# Fitting an antibody to the helical face of a SiaC family protein

The surface this antibody Fv covers is mostly helical, with loop residues at its edges. It offers a stretch rich in acidic side chains, several nonpolar ones, and a lysine among small polar neighbors. It belongs to a SiaC family regulatory phosphoprotein from Marinoscillum sp., and the sequence may represent just one domain.

Target sequence: MTTFTTSAPVTPTSAPAEKLILRYVADADMIAAKGRSTGLEVLPAYSQLIEKASKHFEHSNKLNCYFHFSVINASTTKLLFNLFSMLTKETRKGNQVTIYWVVEQDDEDLIDVGLDFKNALNLDFRITIK

Starting antibody: VH: QVQLQESGPGLVAPSQSLSITCTVSGFELINFRINWVRQPPGKGLEWLGMIRRRGKTAYNSALKSRLSISKDNSKSQVFLKMNSLHTDDTARYYCARLLLYPTDYWGQGTTLTVSS VL: DIVLTQSPASLSASVGETVTITCRASGNEDSDLAWYQQKQGKSPQLLVYYTDKLEDGVPSRFSGSGSGTQYSLKINSLQPDDFGSYYCQHSTSSRVTFGGGTKLEIK

A model of the two together, with the target as the first chain:
Amino acid sequence: MTTFTTSAPVTPTSAPAEKLILRYVADADMIAAKGRSTGLEVLPAYSQLIEKASKHFEHSNKLNCYFHFSVINASTTKLLFNLFSMLTKETRKGNQVTIYWVVEQDDEDLIDVGLDFKNALNLDFRITIK
Amino acid sequence: QVQLQESGPGLVAPSQSLSITCTVSGFELINFRINWVRQPPGKGLEWLGMIRRRGKTAYNSALKSRLSISKDNSKSQVFLKMNSLHTDDTARYYCARLLLYPTDYWGQGTTLTVSS
Amino acid sequence: DIVLTQSPASLSASVGETVTITCRASGNEDSDLAWYQQKQGKSPQLLVYYTDKLEDGVPSRFSGSGSGTQYSLKINSLQPDDFGSYYCQHSTSSRVTFGGGTKLEIK
Repeated sequence: MTTFTTSAPVTPTSAPAEKLILRYVADADMIAAKGRSTGLEVLPAYSQLIEKASKHFEHSNKLNCYFHFSVINASTTKLLFNLFSMLTKETRKGNQVTIYWVVEQDDEDLIDVGLDFKNALNLDFRITIK
Repeated sequence: QVQLQESGPGLVAPSQSLSITCTVSGFELINFRINWVRQPPGKGLEWLGMIRRRGKTAYNSALKSRLSISKDNSKSQVFLKMNSLHTDDTARYYCARLLLYPTDYWGQGTTLTVSS
Repeated sequence: DIVLTQSPASLSASVGETVTITCRASGNEDSDLAWYQQKQGKSPQLLVYYTDKLEDGVPSRFSGSGSGTQYSLKINSLQPDDFGSYYCQHSTSSRVTFGGGTKLEIK
């Protein structure tokens, strides 16, 4: 199991909205991202995540990706676009990829970002508005 | 076939109000943001404002006091209203569906002349 | 609000030449900058998004680059169809800004 944390120690359940948690769990075919993704310090963690995801299909044919951000910036959306573009190529090879985009009802920015990705990419992209 | 088409009055006197309608087809307004952009003759593009999928608006801060954007999702129409027109408001007015990436769709634009 | 300053304001070049247009942002923004082409009498058309990604159908002789506050559009081997105006654009989910434009004219 591979997990990533950003800049500061984070207890897993107590402050997800203020810190970014990125997780890759190979034996569960899972990526998860939760919290605030706005600092320059998050960029290396995303690079690691993309590398892990690209190698994941050497030993699995499925990946489920869960995203529950409180806020993101343009650098994050570009990194997510790179990840999703690579995953789209994996679906063309016959691998199963599902994206779960979880957003709060009052977060118009993240709803719009999710809809932009869903409309622009040929992925199984599921948006849940809470 | 995504399409946007503007229709407006063409000629308006100073101090009056402008109303332009953007009629869209090939997509549902509830799923997209729509922007208004103008271009004075021989000059650059100027963003006026947007209306987001759930109806929230944002405006160019220099023009905010005179602008109003609204829509009717069921009629596939977006409306731009501008009050207190000045000759400097002479321009081609566009509505556009702009995504973060990659594909933009623009209307052909409609020309507004503000003159006596 | 972000201000985008394009340079040069106008540029004359011959078919076959390589040109570079620059865009400077007033703040240190993320790498979310787009480039548009506008031919006379036509609506703007997207060329580049996310600083360096080409829109589908755009020839590979166009390229975008940059980071922080400095961005460039490069056009290799100019073709007759490339003459017109170019605009950089920064956008968020709630705001759009255009640069002042660069007019590219045939010499």

Every structure and outcome here reflects how a computer model sees the interface, and none comes from an experiment. Residues are numbered sequentially along each chain, not by an antibody scheme. Antibody residues are marked heavy-chain or light-chain, and all others are the target's. Each mutant is compared with the parent, the best design up to that point.

## Heavy-chain R54Q and light-chain S93G

What happens when two polar contacts change together? Heavy-chain Arg54, in CDR-H2, hydrogen-bonds to the Gln105 backbone and lies against Gln105 and Glu108. Light-chain Ser93, in CDR-L3, hydrogen-bonds to Asp109.

Predicted affinity is about the same, and the parent stays. The glutamine keeps only the Glu108 contact, and the glycine has no stable partner. Neither hydrogen bond seems essential here.

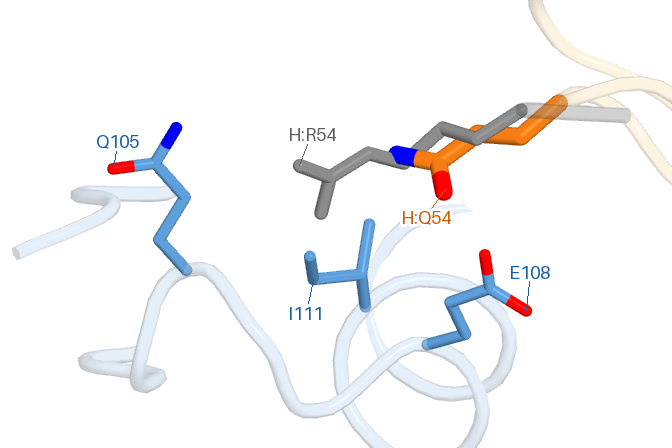
Heavy-chain R54Q near Gln105, Glu108 and Ile111, with the old side chain in gray, the new one in orange and target residues in blue. Dashes in these pictures mark polar contacts in a single prediction; the discussion ignores those that don't recur across predictions.

## Heavy-chain R53K

Can lysine stand in for heavy-chain Arg53, which rests against Ile111 and Leu115 from CDR-H2?

The replacement is predicted to destabilize the complex severely and is dropped. The model cannot place this mutant with confidence, so there are no contacts to interpret. Positive charge alone is evidently not enough, and arginine's broad, flat end may be what counts.

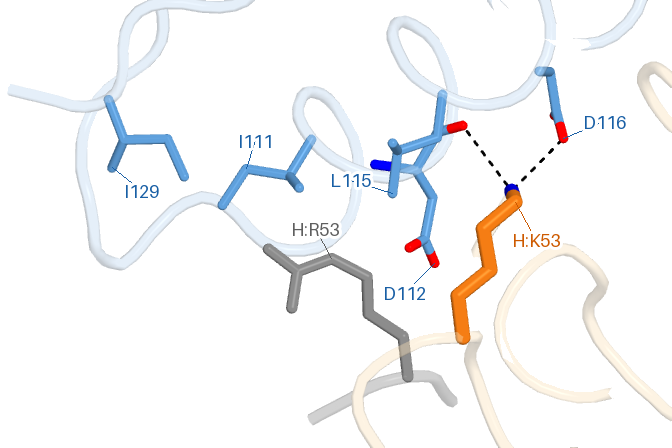
Heavy-chain R53K with Ile111, Asp112, Leu115 and Asp116.

## Heavy-chain R53F

How does an aromatic ring fare where heavy-chain Arg53 meets Ile111 and Leu115?

It comes out ahead in the prediction and becomes the parent. The phenylalanine lies against Asp112 and Leu115. Heavy-chain Asn31 gains a backbone hydrogen bond to Asn119 and heavy-chain Arg54 reaches Ile111, although heavy-chain Arg33 loses its salt bridge to Asp112. A flat, nonpolar face probably suits Leu115.

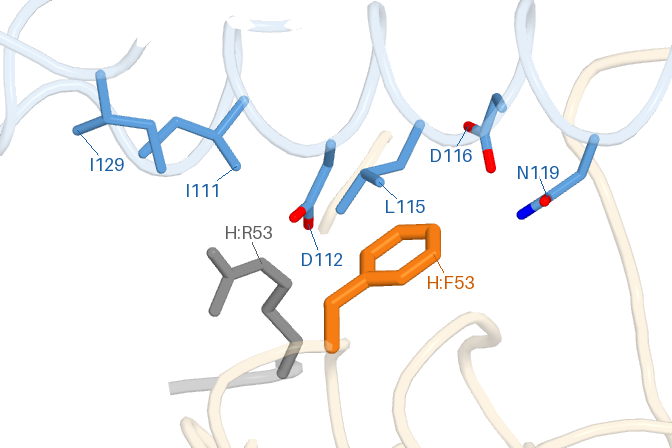
Heavy-chain R53F with Ile111, Asp112, Leu115 and Asn119.

## Heavy-chain P102R and light-chain S93F

What do larger side chains do in both CDR3 loops? Heavy-chain Pro102 contacts Phe81 in this parent, while light-chain Ser93 only grazes Asp109 and Asp112.

The pair is predicted to improve binding, and both replacements are kept. The arginine finds no lasting partner, while the phenylalanine covers Asp109 and Val113. Contacts also shift within CDR-H3: heavy-chain Leu99 takes over Asp116 and Ala120 from heavy-chain Tyr101, and heavy-chain Leu100 meets Phe81. Either the new ring or the loss of proline's rigidity could be responsible.

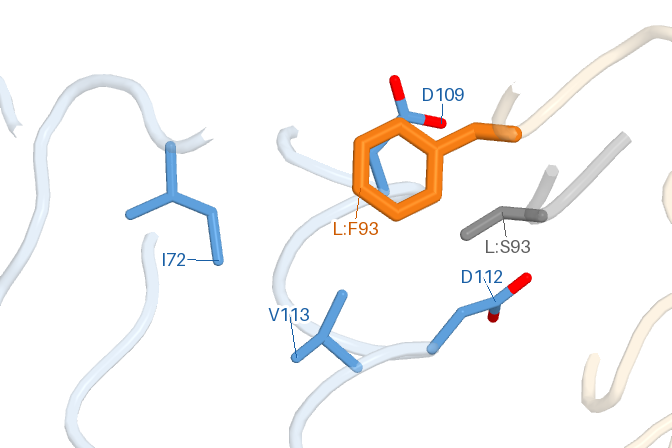
Light-chain S93F with Ile72, Asp109, Asp112 and Val113.

## Light-chain D30E

Does a longer acid matter in CDR-L1, where light-chain Asp30 hydrogen-bonds to Asn73 and Ser75?

The prediction is essentially level, so the aspartate stays. Glutamate keeps the Asn73 bond and exchanges Ser75 for a contact with Gly39, apparently an even trade.

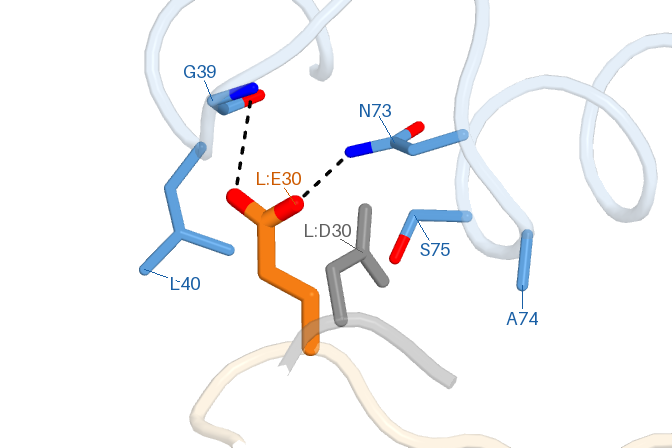
Light-chain D30E with Gly39, Asn73 and Ser75.

## Heavy-chain Y101K

Heavy-chain Tyr101 now sits against Ala74 and Thr77. What if its ring gives way to a flexible, charged chain?

Predicted affinity hardly moves, and the parent is unchanged. The lysine just brushes Ala74, while heavy-chain Leu100 picks up Ala120, which may offset the loss.

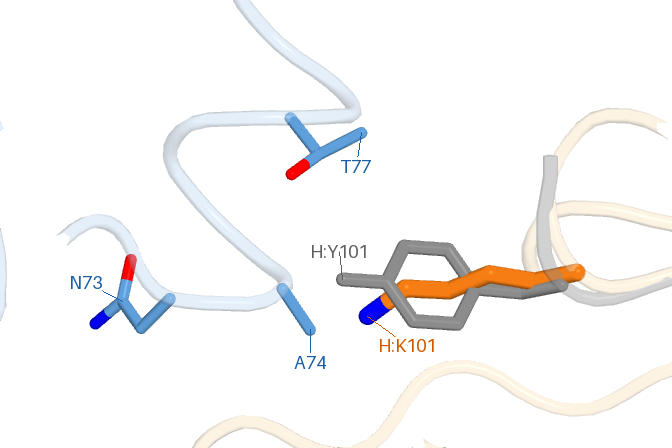
Heavy-chain Y101K with Asn73, Ala74 and Thr77.

## Heavy-chain L100R

How does arginine compare with heavy-chain Leu100? This CDR-H3 residue nestles against Phe81, Asp116 and Phe117 and makes a backbone hydrogen bond with Asp116.

The mutant comes out behind in the prediction and is set aside. Arginine hydrogen-bonds to Thr77 and still touches Asp116, but it leaves both phenylalanines, and heavy-chain Leu99 loses Asp116. Despite the nearby acid, this site appears to prefer a nonpolar occupant.

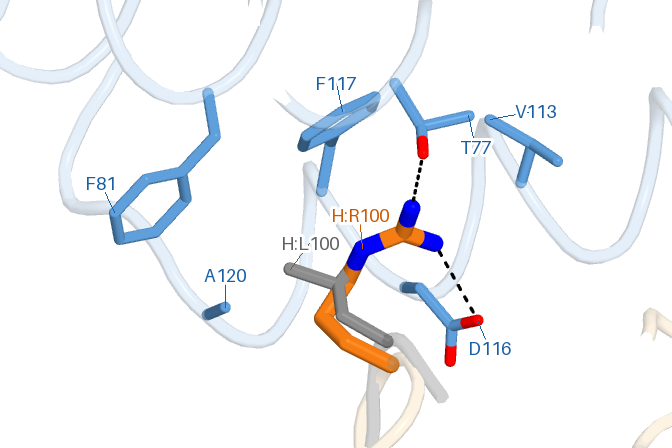
Heavy-chain L100R with Thr77, Phe81, Asp116 and Phe117.

## Light-chain F93H

Does a smaller, more polar ring change things at light-chain Phe93, which covers Asp109 and Val113?

The two designs are predicted to bind about equally well, and phenylalanine remains. Histidine retains Asp109 but not Val113, suggesting that the Val113 contact contributes little by itself.

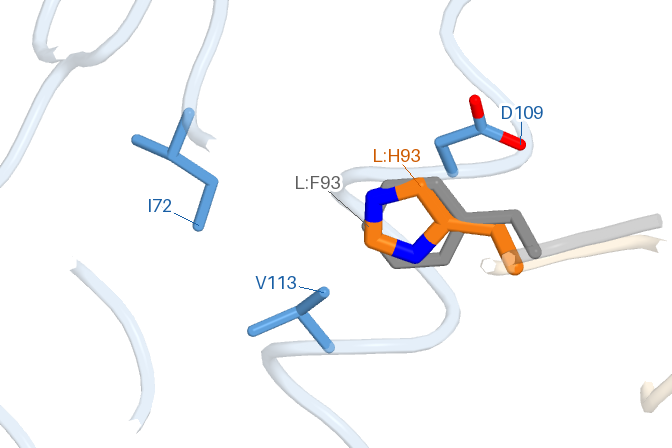
Light-chain F93H with Ile72, Asp109 and Val113.

## Light-chain Y50N

Light-chain Tyr50, in CDR-L2, leans on Lys78 and Phe81 and shares a backbone hydrogen bond with Lys78. What does a small amide do there?

Predicted affinity decreases, so the tyrosine stays. Asparagine scarcely reaches either residue. The salt bridge from light-chain Asp52 to Lys78 also goes, as do CDR-H2 contacts with Gln105 and Glu108. The large ring may help seat the whole antibody.

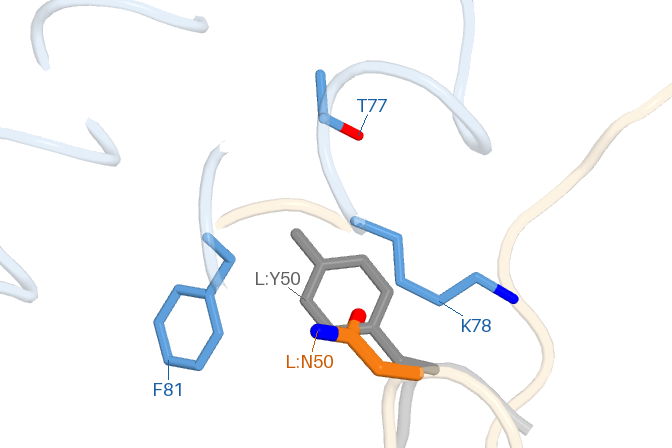
Light-chain Y50N with Thr77, Lys78 and Phe81.

## Heavy-chain K56H

What does histidine make of the CDR-H2 spot where heavy-chain Lys56 touches Glu108?

The modelled complex is about as stable as before, and the replacement is not adopted. Histidine adds a hydrogen bond to Glu108, whose salt bridge passes from heavy-chain Arg54 to heavy-chain Arg52. The contacts seem to be redistributed more than strengthened.

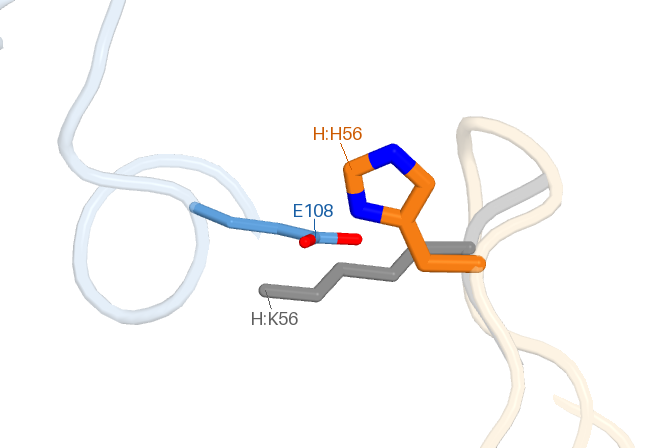
Heavy-chain K56H beside Glu108.

## Heavy-chain R52Q and F53Y

What follows from changing two neighbors in CDR-H2? Heavy-chain Arg52 forms salt bridges with Asp109 and Asp112, touches Glu108 and hydrogen-bonds to its backbone. Heavy-chain Phe53 lies across Asp112, Leu115 and Asp116.

Together the replacements are predicted to impair binding, and neither is kept. Tyrosine preserves the ring's contacts and adds hydrogen bonding to Asp116. Glutamine, however, only skims Asp112, and heavy-chain Arg54 loses its bonds to Gln105 and Glu108. The missing salt bridges are the likelier cause, though neither replacement is tested alone.

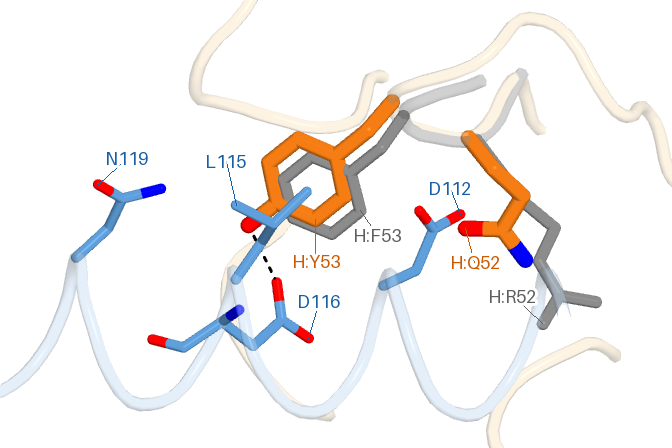
Heavy-chain F53Y and R52Q with Asp112, Leu115, Asp116 and Asn119, the old binder overlaid on the new pose.

## Light-chain Y49T

How does threonine do in the framework, where light-chain Tyr49 rests on Phe81?

It is predicted to destabilize the complex and is discarded. Threonine makes no consistent target contact, and light-chain Lys53 loses its hydrogen bond to Asn82, although heavy-chain Arg33 gains contact with Asp112. The shorter side chain probably leaves part of Phe81 uncovered.

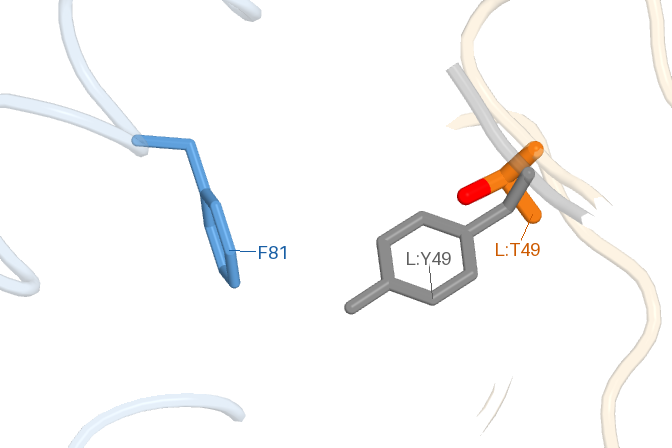
Light-chain Y49T beside Phe81.

## Heavy-chain Y101F

Does the hydroxyl matter on heavy-chain Tyr101, whose side chain meets Ala74 and Thr77?

Predicted affinity increases without it, making this mutant the parent. Phenylalanine keeps the same partners, while light-chain Tyr50 gains Thr77 and heavy-chain Arg33 gains Asp112. A fully nonpolar ring may settle more easily here than either tyrosine or lysine, but the contacts do not establish why.

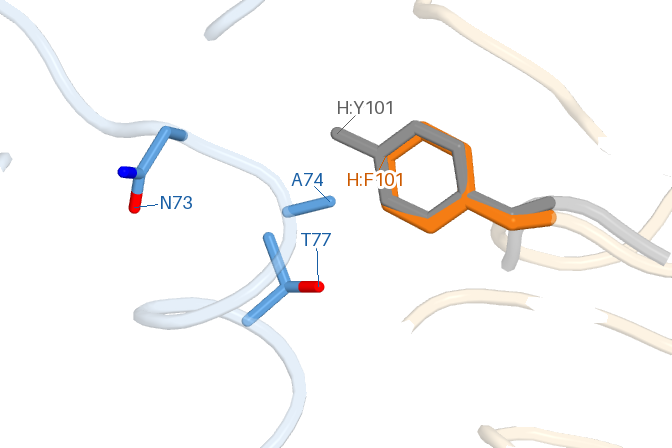
Heavy-chain Y101F with Asn73, Ala74 and Thr77.

## Heavy-chain R52K and light-chain F93H

What happens when both chains change around Asp109? Heavy-chain Arg52 bridges to Asp109 and Asp112 and contacts Glu108, while light-chain Phe93 covers Asp109 and Val113.

This mutant falls far behind in the prediction, and the parent stands. Lysine makes only glancing contact with the aspartates, and histidine touches just Val113. Other heavy-chain contacts with Gln105, Asp112 and Asp116 disappear. Because F93H alone is about neutral in the previous parent, R52K is the main suspect. Arginine's forked end can probably span the two acids in a way that lysine's single amine cannot.

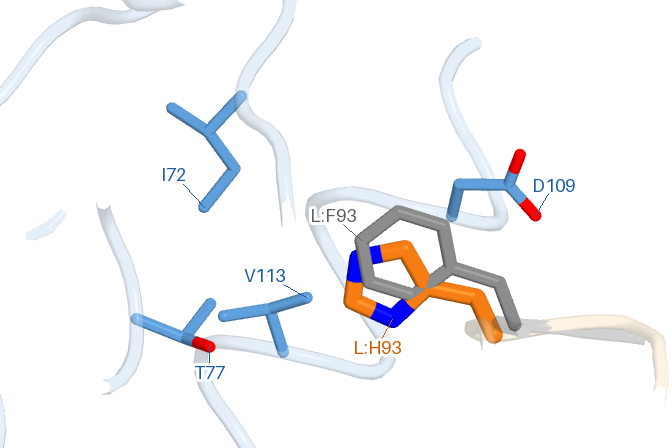
Light-chain F93H with Ile72, Thr77, Asp109 and Val113.

## Light-chain D32E

What does an extra methylene do at light-chain Asp32, a CDR-L1 residue that touches only Ala74?

The replacement is predicted to stabilize the complex and is carried forward. Glutamate keeps Ala74, hydrogen-bonds to Ser75 and forms a salt bridge with Lys78. The added length seems to bring the same charge within reach of these partners.

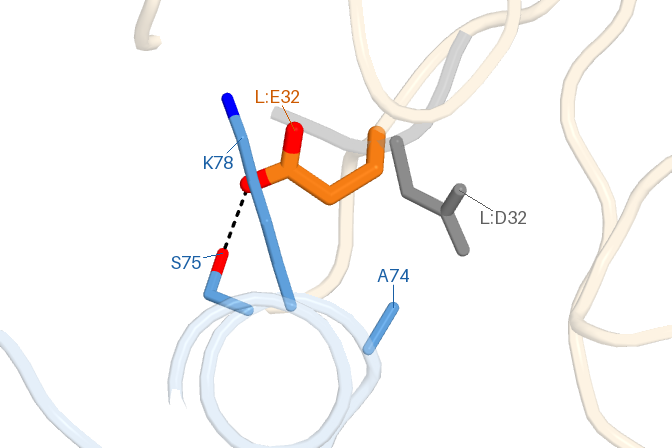
Light-chain D32E with Ala74, Ser75 and Lys78.

## Heavy-chain K56R

How does arginine compare with heavy-chain Lys56 in its contact with Glu108?

Predicted binding is much the same, so lysine stays. Arginine does form a salt bridge with Glu108, but heavy-chain Arg54 already provides one, which may explain why it adds as little as histidine does.

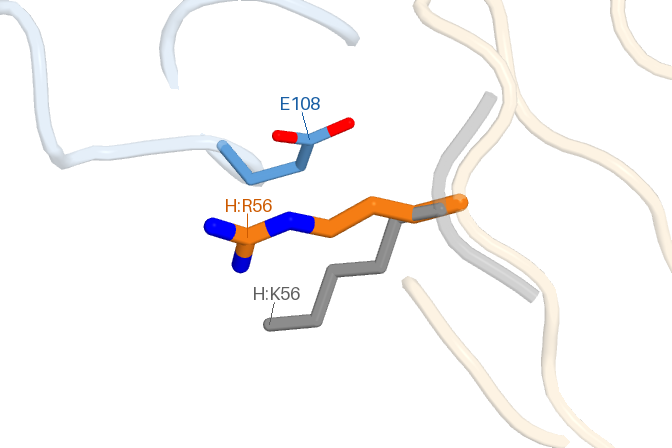
Heavy-chain K56R beside Glu108.

## The resulting design

The best design carries heavy-chain R53F, Y101F and P102R with light-chain D32E and S93F. It comes out far ahead of the starting antibody in the prediction, and its interface is modelled with confidence.

Final antibody: VH: QVQLQESGPGLVAPSQSLSITCTVSGFELINFRINWVRQPPGKGLEWLGMIRFRGKTAYNSALKSRLSISKDNSKSQVFLKMNSLHTDDTARYYCARLLLFRTDYWGQGTTLTVSS VL: DIVLTQSPASLSASVGETVTITCRASGNEDSELAWYQQKQGKSPQLLVYYTDKLEDGVPSRFSGSGSGTQYSLKINSLQPDDFGSYYCQHSTFSRVTFGGGTKLEIK

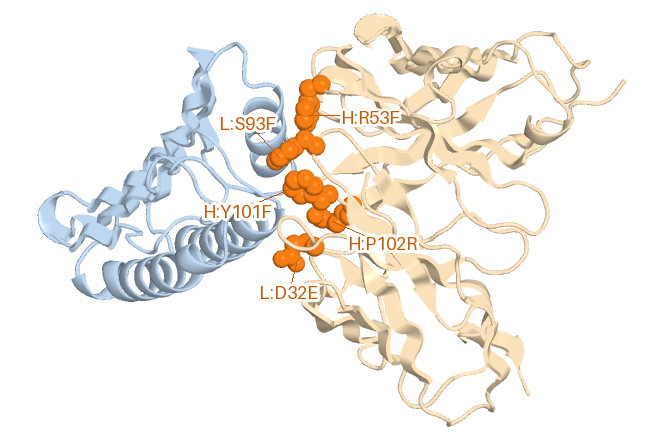
The whole final complex, with the target in pale blue, the antibody in pale orange and the side chains that differ from the start as orange spheres.

## What this target wants

On the acidic stretch, the predictions favor arginine at heavy-chain 52, bridging Asp109 and Asp112, with heavy-chain Arg33 pairing with Asp116. Next door, they favor phenylalanine at heavy-chain 53, lying over Leu115.

Around Phe81 they favor nonpolar and aromatic cover: leucine at heavy-chain 100, which also reaches Phe117, and tyrosines at light-chain 49 and 50. Phenylalanine at heavy-chain 101 suits Ala74 and Thr77, and glutamate at light-chain 32 is long enough to reach Ser75 and Lys78. Heavy-chain 56 and light-chain 30 and 93 tolerate the alternatives tried, and extra polar bonds to Glu108 bring no clear predicted gain.

The predictions argue against shrinking either light-chain tyrosine, putting arginine at heavy-chain 100, or using lysine at heavy-chain 53. Replacing heavy-chain Arg52 also looks costly, though that evidence comes only from double mutants.